Researcher: An arginine on one of the target's helices meets both chains of our starting antibody Fv. The target is an uncharacterized protein from the glnII region of Streptomyces viridochromogenes.

Target: MEIWINPACSKCRSAVQLLDAEGADYTVRRYLEDVPSEDEIRQVLDRLGLEPWDITRTQEAEAKELGVKEWARDASARDQWIKALAEHPKLIQRPIITADDGTAVVGRTDEAVRDALSR

Starting Fv: VH: QVQLVESGGGVVRPGRSLRLSCAASGFTFSKFSMNWVRQAPGKGLEWVAYIMSVRNFKYYRDSVKGRFTISRDDSKNTLYLQMNSLRTEDTAVYYCARGTFGAGIGFFESKDNAVWGLGTTVTVSS VL: DIVMTQSPLSLSVTPGEPASISCRSSQSLSDGPDPTDLDWYLQKPGHSPQLLIYLVSNRASGVPDRFSGSGSGTEYTLKISRVEAEDVGVYYCMQDEMFPATFGQGTKLEIK

Backbone model:
């Protein structure tokens, strides 16, 4: 199990606290310091079963500056979104938990974190 | 019975240092993130610092960054705040508080929320 | 930093009457469909703060059902359906959705 976290994020802190309380064995990736490549973002999107716009934090200043709300949400723009996430990792929704079976969830609720533990 | 007891407050002149302690009992201290929150006389609440449980990641409000150091000793069930270069605006009651504010309400936190210490008073005056 | 602005700053309420406290954030705290980290605390006279409401609308353990919370975006509200004498104190909203955690200025509730 691996968790992508920003420790300044309350949901990340809650996910870690829940994982620790359950005695889970997991590794931590501080994705703002150890920035994921475009290929790593493609891989995590596949494990999530999601598209890049599903995990983009559009309220961030960098998202507003890029104008991501105006971008198409389809195959024609998919690489544009992935490039934006790699260049602006603050835009990545967090935490992302990759479960032991290789699937992933966005762990923003206790239910989602517990679901990842069960996989 | 979950309990948090702060100590180490006092009256000091600007530029001096104090070390606050928070003794924890009645829960598994090493499993919980911890905070310092302060309240100036007649004023509202102000978050000061946070230390994460397992990884010991540390976060500070900007006005104390570089002057204050949060730390913990899990073997002693104790949270610390080292306060250096104290200023008159640091005058406050300092509370330690268990857990992650606002989030992480789940399996364990519904039993453990709302745990704040009684506070310790820091007065910085000439 | 996110500024949390409470209104009113003080209330004087007759026992048994409702009370409502609003909290406005300087920018939206909503981040998708997930619950927002917006809490309400009560500090009774001479006591440390106590959690009342977490994640906008969830009552903390032991909090009476006369307390309720609601809101989204930039607007959040704490309601007390029937104020009792034990409800006296200062109410704070707090957000931890966007670092650093910040509190409102507080709303003092008194019995008339």
């Amino acid at each position: 199990m691996e968790i992508w976290i920003n420790p300044a994020c309350s949901k990340c802190r809650s996910a870690v606290q829940l994982l620790d309380a359950e005695g889970a064995d997991y590794t931590v990736r501080r994705y703002l310091e150890d920035v994921p490549s475009e290929d790593e973002i493609r891989q995590v999107l596949d494990r999530l079963g999601l598209e890049p716009w599903d995990i983009t934090r559009t309220q961030e200043a960098e998202a507003k500056e890029l104008g991501v709300k105006e971008w198409a949400r389809d195959a024609s723009a998919r690489d544009q979104w992935i490039k934006a996430l790699a260049e602006h990792p603050k835009l990545i929704q967090r935490p992302i938990i990759t479960a032991d079976d290789g699937t992933a969830v966005v762990g923003r609720t206790d239910e989602a974190v517990r679901d990842a533990l069960s996989r | 019975q979950v309990q948090l007891v702060e100590s180490g407050g006092g009256v000091v002149r600007p530029g001096r240092s104090l070390r606050l302690s928070c003794a924890a009992s009645g829960f598994t201290f090493s499993k919980f993130s911890m905070n310092w929150v302060r309240q100036a006389p007649g004023k509202g609440l102000e978050w000061v610092a946070y230390i994460m449980s397992v990884r010991n990641f540390k976060y500070y409000r900007d006005s104390v960054k570089g002057r204050f150091t949060i730390s913990r000793d899990d073997s002693k069930n104790t949270l610390y705040l080292q306060m250096n270069s104290l200023r008159t605006e640091d005058t406050a009651v300092y509370y330690c508080a268990r857990g992650t504010f606002g989030a992480g309400i789940g399996f364990f936190e519904s039993k453990d929320n709302a745990v704040w210490g009684l506070g310790t008073t820091v007065t910085v005056s000439s | 930093d996110i500024v949390m602005t409470q209104s009113p700053l003080s209330l004087s309420v007759t026992p048994g009457e409702p009370a409502s406290i609003s909290c406005r954030s300087s920018q939206s705290l909503s981040d998708g469909p997930d619950p927002t980290d917006l809490d309400w605390y009560l500090q009774k006279p001479g006591h440390s703060p106590q959690l009342l409401i977490y994640l906008v609308s969830n009552r903390a353990s032991g909090v009476p059902d006369r307390f309720s919370g609601s809101g989204s975006g930039t607007e959040y509200t704490l309601k007390i359906s029937r104020v009792e004498a034990e409800d006296v104190g200062v109410y704070y909203c707090m957000q931890d959705e966007m670092f650093p955690a910040t509190f409102g200025q507080g709303t003092k509730l008194e019995i008339k």

Modeller: That is target R13, with each chain numbered sequentially. All structures and binding effects here are computed predictions, not laboratory measurements. Each round modifies the template, the best design so far, and is compared with it.

Researcher: Is heavy-chain A103->T + light-chain S28->Q + light-chain P35->Q predicted to bind less well than the template?

Modeller: Yes, slightly, so the template stays. Heavy-chain T103 rests more fully against target S14, light-chain Q28 still only grazes target Q59, and light-chain Q35 keeps the backbone hydrogen bond to target K11. The pose shifts, however, and light-chain D31 loses its salt bridge to target R57, which may contribute.

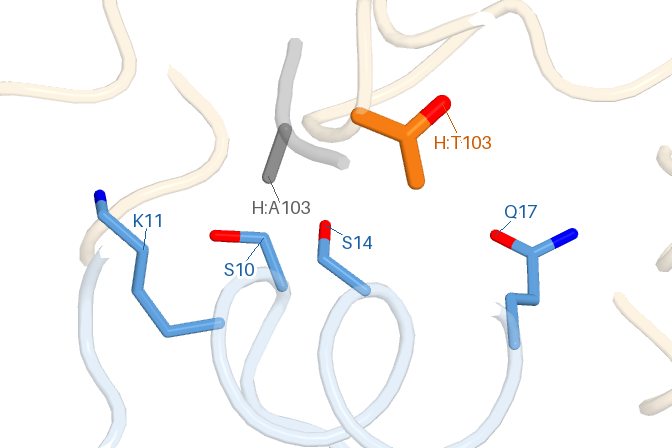
Heavy-chain A103->T near target S14, with the old side chain gray, the new one orange and target residues blue. Only one of the repeated predictions is pictured each time, with dashes for its possible hydrogen bonds; the text follows the consensus of the predictions, so the two can differ.

Researcher: I'd welcome your opinion on whether heavy-chain M52->D + heavy-chain G104->Y + light-chain D37->L pushes predicted affinity up or down.

Modeller: Down, so none is kept. In a shifted pose, heavy-chain Y104 reaches target L18, D110 and R114. But heavy-chain D52 gives up methionine's packing against target R13 and V16, and light-chain L37 loses the hydrogen bond to target S10 and salt bridge to target K11. Those losses plausibly outweigh the gain.

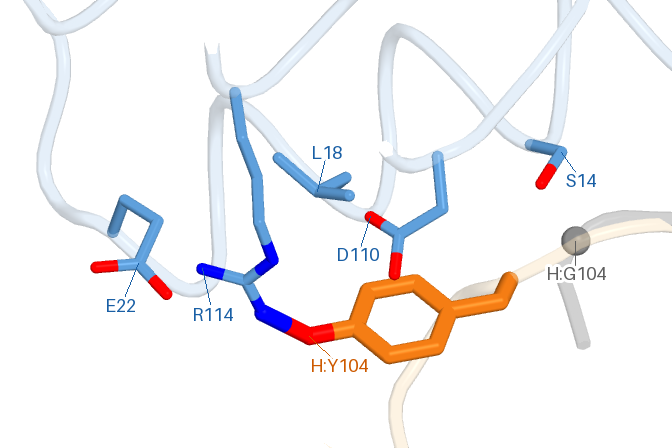
Heavy-chain G104->Y with target L18, D110 and R114.

Researcher: Does heavy-chain F57->I leave predicted affinity intact?

Modeller: No, it drops sharply, and phenylalanine stays. Its ring lies against target P7 and R30, where a smaller, branched side chain may be a poor replacement for a flat face. The variant has no reliable pose, so its contacts are unknown.

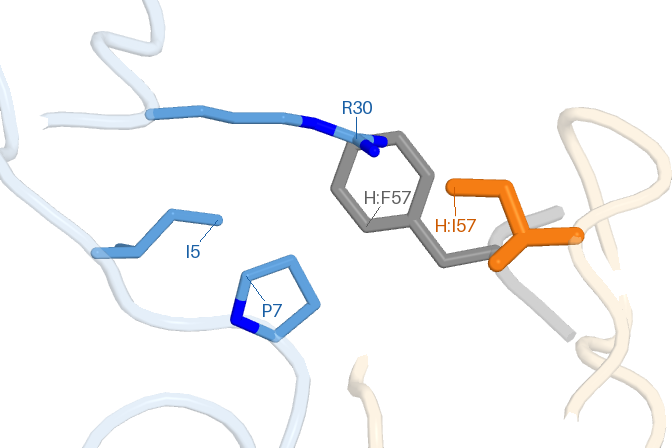
Heavy-chain F57->I with target I5, P7 and R30.

Researcher: Is light-chain D37->Y + M98->E + F99->L expected to bind less well?

Modeller: No, it is predicted to bind far better and becomes the template. Light-chain Y37 trades polar bonds for packing against target S10 and K11. Light-chain E98 forms a salt bridge with target R94, despite the like charge of target E60 nearby, where methionine made little contact. Light-chain L99 keeps touching target A8, adds a backbone-to-backbone hydrogen bond there, and reaches target R13. Light-chain E97 also pairs its backbone with that of target S10. The loop may sit more snugly, but no single substitution can take the credit.

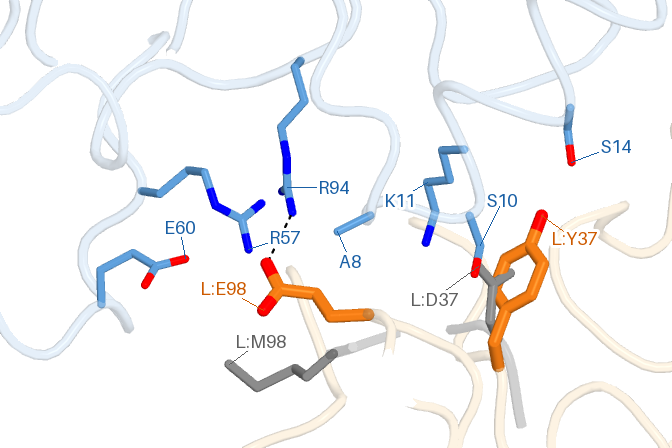
Light-chain M98->E + D37->Y with target S10, K11, E60 and R94.

Researcher: Would you expect heavy-chain F107->M to push affinity up or down?

Modeller: Neither direction, the prediction suggests, so the template stands. Methionine lies against target L18 as the ring did and adds a backbone hydrogen bond to target D110. Either hydrophobic side chain seems to suit that leucine.

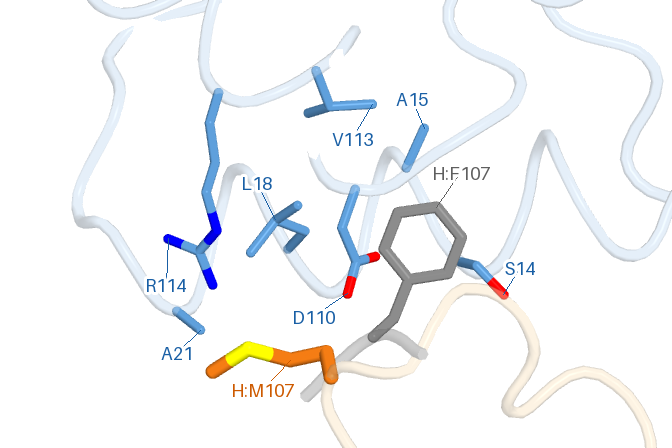
Heavy-chain F107->M with target L18 and D110.

Researcher: Does heavy-chain V54->Y + G102->E + G106->Y preserve modelled affinity?

Modeller: Yes, it is about level, and the template stays. Heavy-chain Y54 extends valine's contact with target D20 to A21, while heavy-chain E102 loses glycine's backbone hydrogen bond to target R13. Heavy-chain Y106, like the glycine before it, finds no steady partner. The extra bulk apparently buys little.

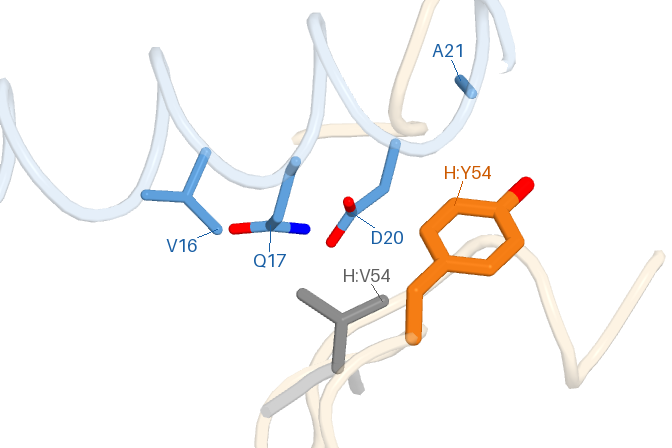
Heavy-chain V54->Y with target D20 and A21.

Researcher: Is heavy-chain F107->I predicted to bind less well?

Modeller: No, about as well, leaving the template unchanged. Isoleucine only brushes target L18, D110 and R114, whereas phenylalanine sat against that leucine. Either this packing matters little, or a new backbone hydrogen bond from heavy-chain G106 to target D110 compensates.

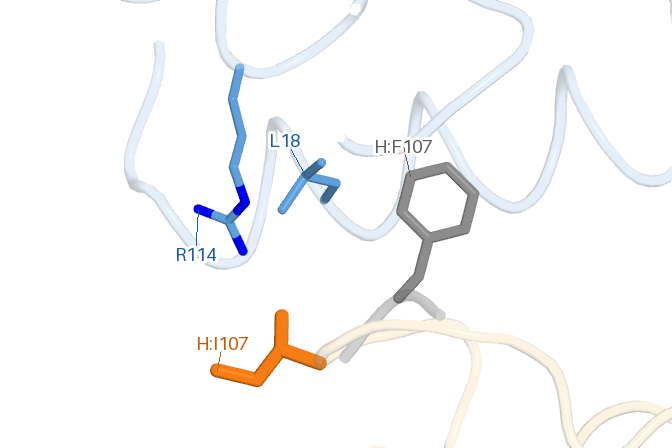
Heavy-chain F107->I near target L18 and R114, with the old binder laid onto the new pose.

Researcher: Which way does heavy-chain R55->L + heavy-chain G99->L + light-chain D31->E move predicted affinity?

Modeller: Up, and all three enter the template. Heavy-chain L55 exchanges arginine's hydrogen bond and packing with target Y26 for contact with target V16 and V28, a natural match for leucine. Light-chain E31 keeps its bonds to target Q93 and R108 and adds a salt bridge to target R57, probably through its longer reach. Heavy-chain L99, like the glycine, has no steady target contact. Their separate contributions are unresolved.

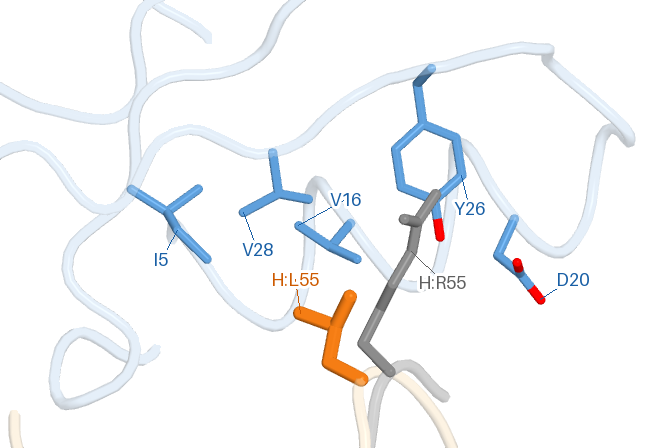
Heavy-chain R55->L with target V16, Y26 and V28.

Researcher: Does heavy-chain M52->V leave computed affinity intact?

Modeller: Yes, essentially, and methionine stays. The shorter valine gives up packing against target R13, V16 and Q17, merely skimming the last. New contacts from heavy-chain L55 to target I5 and R30 may make up the difference.

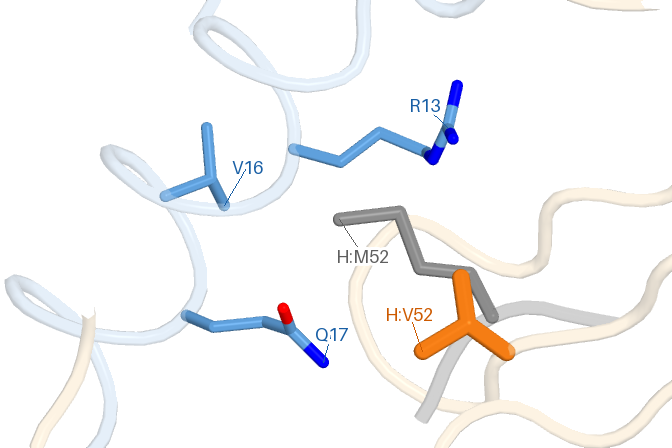
Heavy-chain M52->V with target R13, V16 and Q17.

Researcher: Does heavy-chain G106->D + heavy-chain F107->Y + light-chain E97->D bind less well in the prediction?

Modeller: No, about equally, so the template holds. Heavy-chain D106 gains a salt bridge to target R114 but sits beside acidic target D110, and heavy-chain Y107 loses the contacts with target L18 and D110. These effects may cancel. Light-chain D97, still acidic, preserves the salt bridge to target K11 and backbone pairing with target S10.

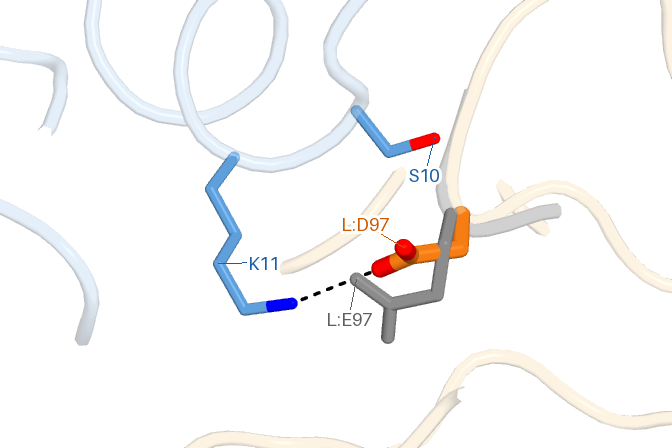
Light-chain E97->D with target S10 and K11.

Researcher: In your view, does heavy-chain M52->W raise or lower predicted affinity?

Modeller: Neither, it seems, and it is not carried forward. Tryptophan covers target R13 and V16 as methionine did, though target Q17 loses that packing and its hydrogen bonds to heavy-chain S33 and S53. The position appears to accept hydrophobic side chains of quite different sizes.

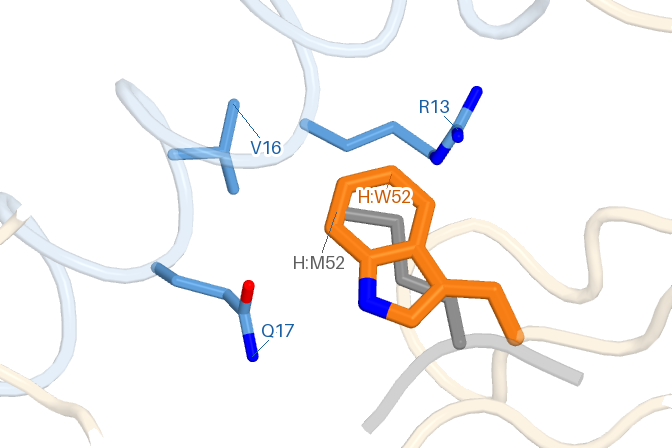
Heavy-chain M52->W with target R13, V16 and Q17.

Researcher: Does heavy-chain K31->N + S33->T + L55->W maintain expected affinity?

Modeller: No, predicted affinity drops, so the template stays. Heavy-chain N31 remains at the fringe of target Q17, and heavy-chain T33 keeps the hydrogen bond to it. Heavy-chain W55 retains target V28 but leaves target V16 to touch and hydrogen-bond with target Y26. Heavy-chain Y50 and F57 each lose an interaction with target R13, so the bulky ring may unsettle its neighbours, though it is not tested alone.

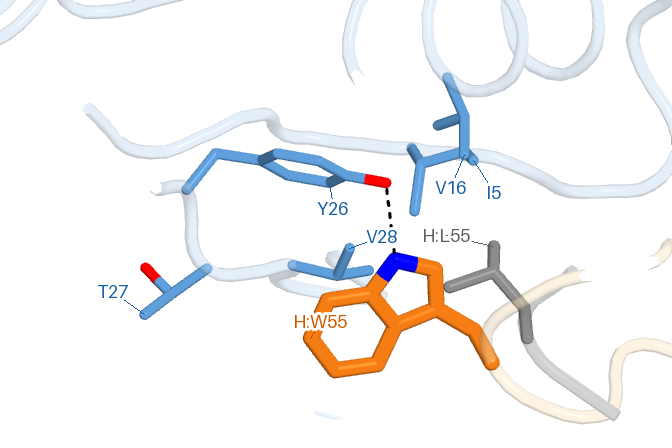
Heavy-chain L55->W with target V16, Y26 and V28.

Researcher: Is heavy-chain V54->H + light-chain E31->D + light-chain E97->T predicted to bind less well?

Modeller: Yes, far less well, and none is kept. Heavy-chain H54 replaces valine's packing with hydrogen bonds to target D20 and Y26. The shorter light-chain D31 holds target R108 but loses target R57 and Q93. Neutral light-chain T97 keeps backbone pairing with target S10 but forfeits the salt bridge to target K11. Poorer charge matching is a plausible cause.

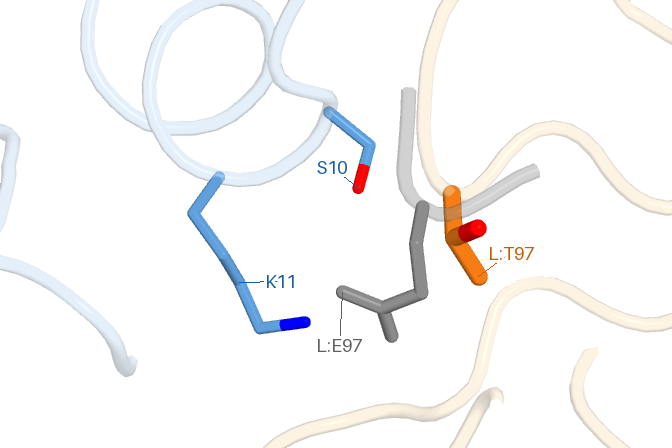
Light-chain E97->T with target S10 and K11.

Researcher: Does light-chain Y37->D send modelled affinity up or down?

Modeller: Neither, apparently, so tyrosine stays. Aspartate replaces packing against target S10 with a hydrogen bond and restores the salt bridge to target K11. Both arrangements seem workable, which suggests the earlier large gain owed more to light-chain positions 98 and 99.

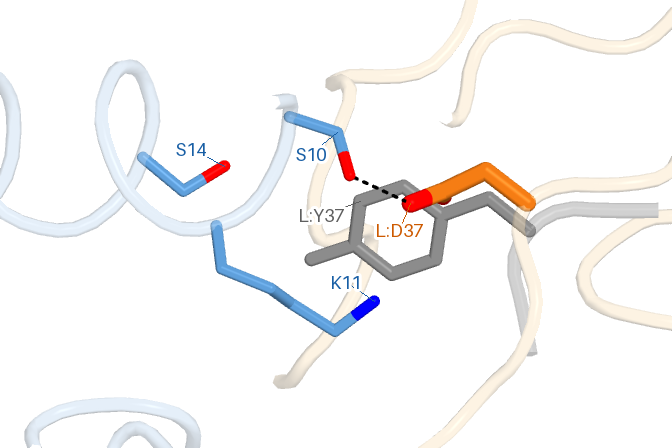
Light-chain Y37->D with target S10, K11 and S14.

Researcher: Does heavy-chain I105->K + heavy-chain F107->M + light-chain D34->Q leave predicted affinity intact?

Modeller: Yes, roughly, and the template is unchanged. Heavy-chain K105 only skirts target D110, as isoleucine did, and heavy-chain M107 loses hold of target L18 and D110. Light-chain Q34 stays against target R108, with a hydrogen bond replacing the salt bridge. A new bridge from light-chain E98 to target R57 may offset that.

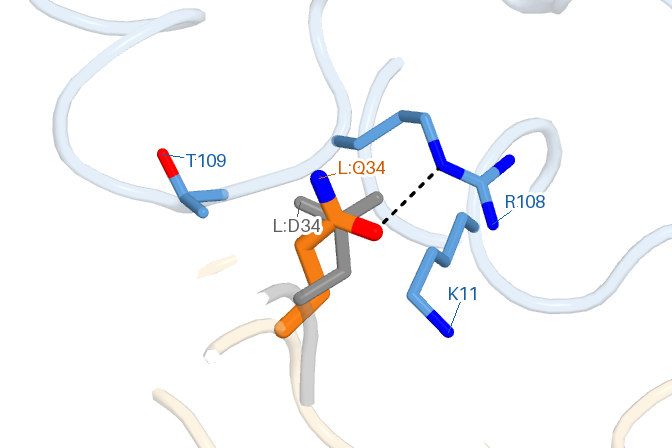
Light-chain D34->Q with target K11, R108 and T109.

Researcher: Is heavy-chain G106->N expected to bind less well?

Modeller: No, it is predicted to bind slightly better and becomes the template. Both residues hardly meet target D110, so direct contact does not explain it. Nearby, the backbones of heavy-chain I105 and F107 gain hydrogen bonds to target R114 and S14 respectively, and heavy-chain F108 reaches target K11. Asparagine may favor a different loop shape.

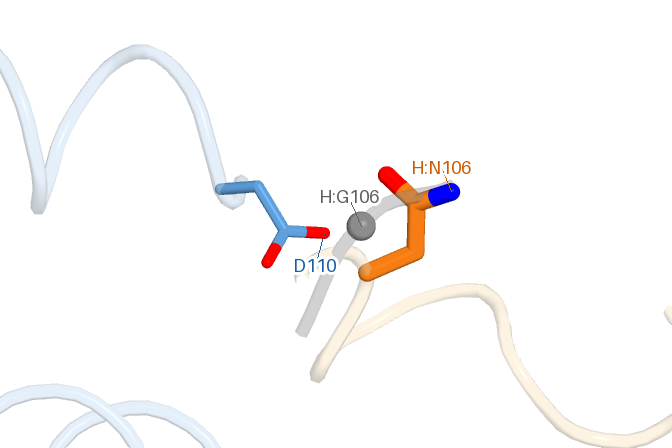
Heavy-chain G106->N with target D110.

Researcher: I'd welcome your view on whether heavy-chain Y50->Q + heavy-chain E109->H + light-chain E98->V moves predicted affinity up or down.

Modeller: Neither, it seems, so the template stays. Heavy-chain Q50 keeps the hydrogen bond to target R13 without the ring's packing, and heavy-chain H109 remains marginal to target D110. Light-chain V98 settles against target A8, where glutamate had only glancing contacts, perhaps balancing the loss.

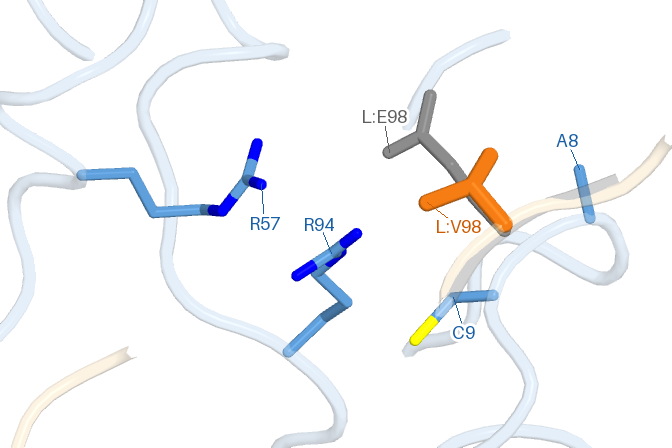
Light-chain E98->V with target A8, C9 and R94.

Researcher: Which design ranks highest overall?

Modeller: The one carrying heavy-chain R55->L + G99->L + G106->N and light-chain D31->E + D37->Y + M98->E + F99->L. It is predicted to bind far better than the start, with a confidently modelled interface.

Final Fv: VH: QVQLVESGGGVVRPGRSLRLSCAASGFTFSKFSMNWVRQAPGKGLEWVAYIMSVLNFKYYRDSVKGRFTISRDDSKNTLYLQMNSLRTEDTAVYYCARLTFGAGINFFESKDNAVWGLGTTVTVSS VL: DIVMTQSPLSLSVTPGEPASISCRSSQSLSEGPDPTYLDWYLQKPGHSPQLLIYLVSNRASGVPDRFSGSGSGTEYTLKISRVEAEDVGVYYCMQDEELPATFGQGTKLEIK

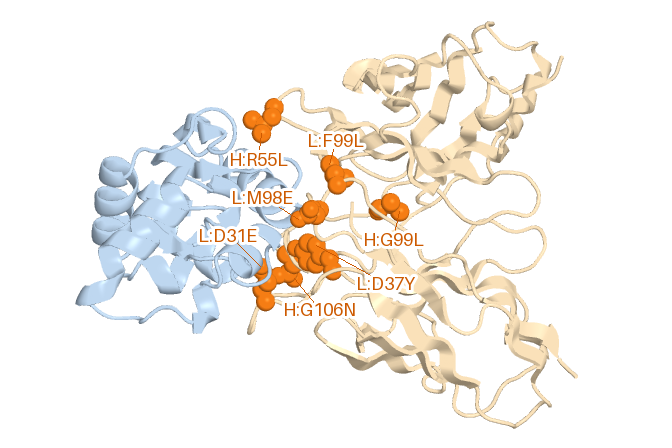
The final complex, with the target pale blue, the binder pale orange and side chains that differ from the start as orange spheres.

Researcher: What does this target want from a binder?

Modeller: The predictions favor acids facing its basic residues: light-chain E31 for target R57 and R108, and glutamate or aspartate at light-chain 97 for target K11. Light-chain E97 and L99 also pair their backbones with target S10 and A8. Light-chain 37 accepts tyrosine or aspartate.

They also favor a ring at heavy-chain 57 against target P7 and R13, leucine at heavy-chain 55 for target V16 and V28, and a hydrophobic residue at heavy-chain 52. Heavy-chain 107 is tolerant, and asparagine at heavy-chain 106 helps slightly. Heavy-chain F108 makes broad contact but is never varied.

The clearest thing to avoid is isoleucine at heavy-chain 57. The predictions also disfavor shortening light-chain E31 while neutralizing light-chain E97, aspartate at heavy-chain 52, tryptophan at heavy-chain 55 and leucine at light-chain 37, although each of those warnings rests on combined substitutions.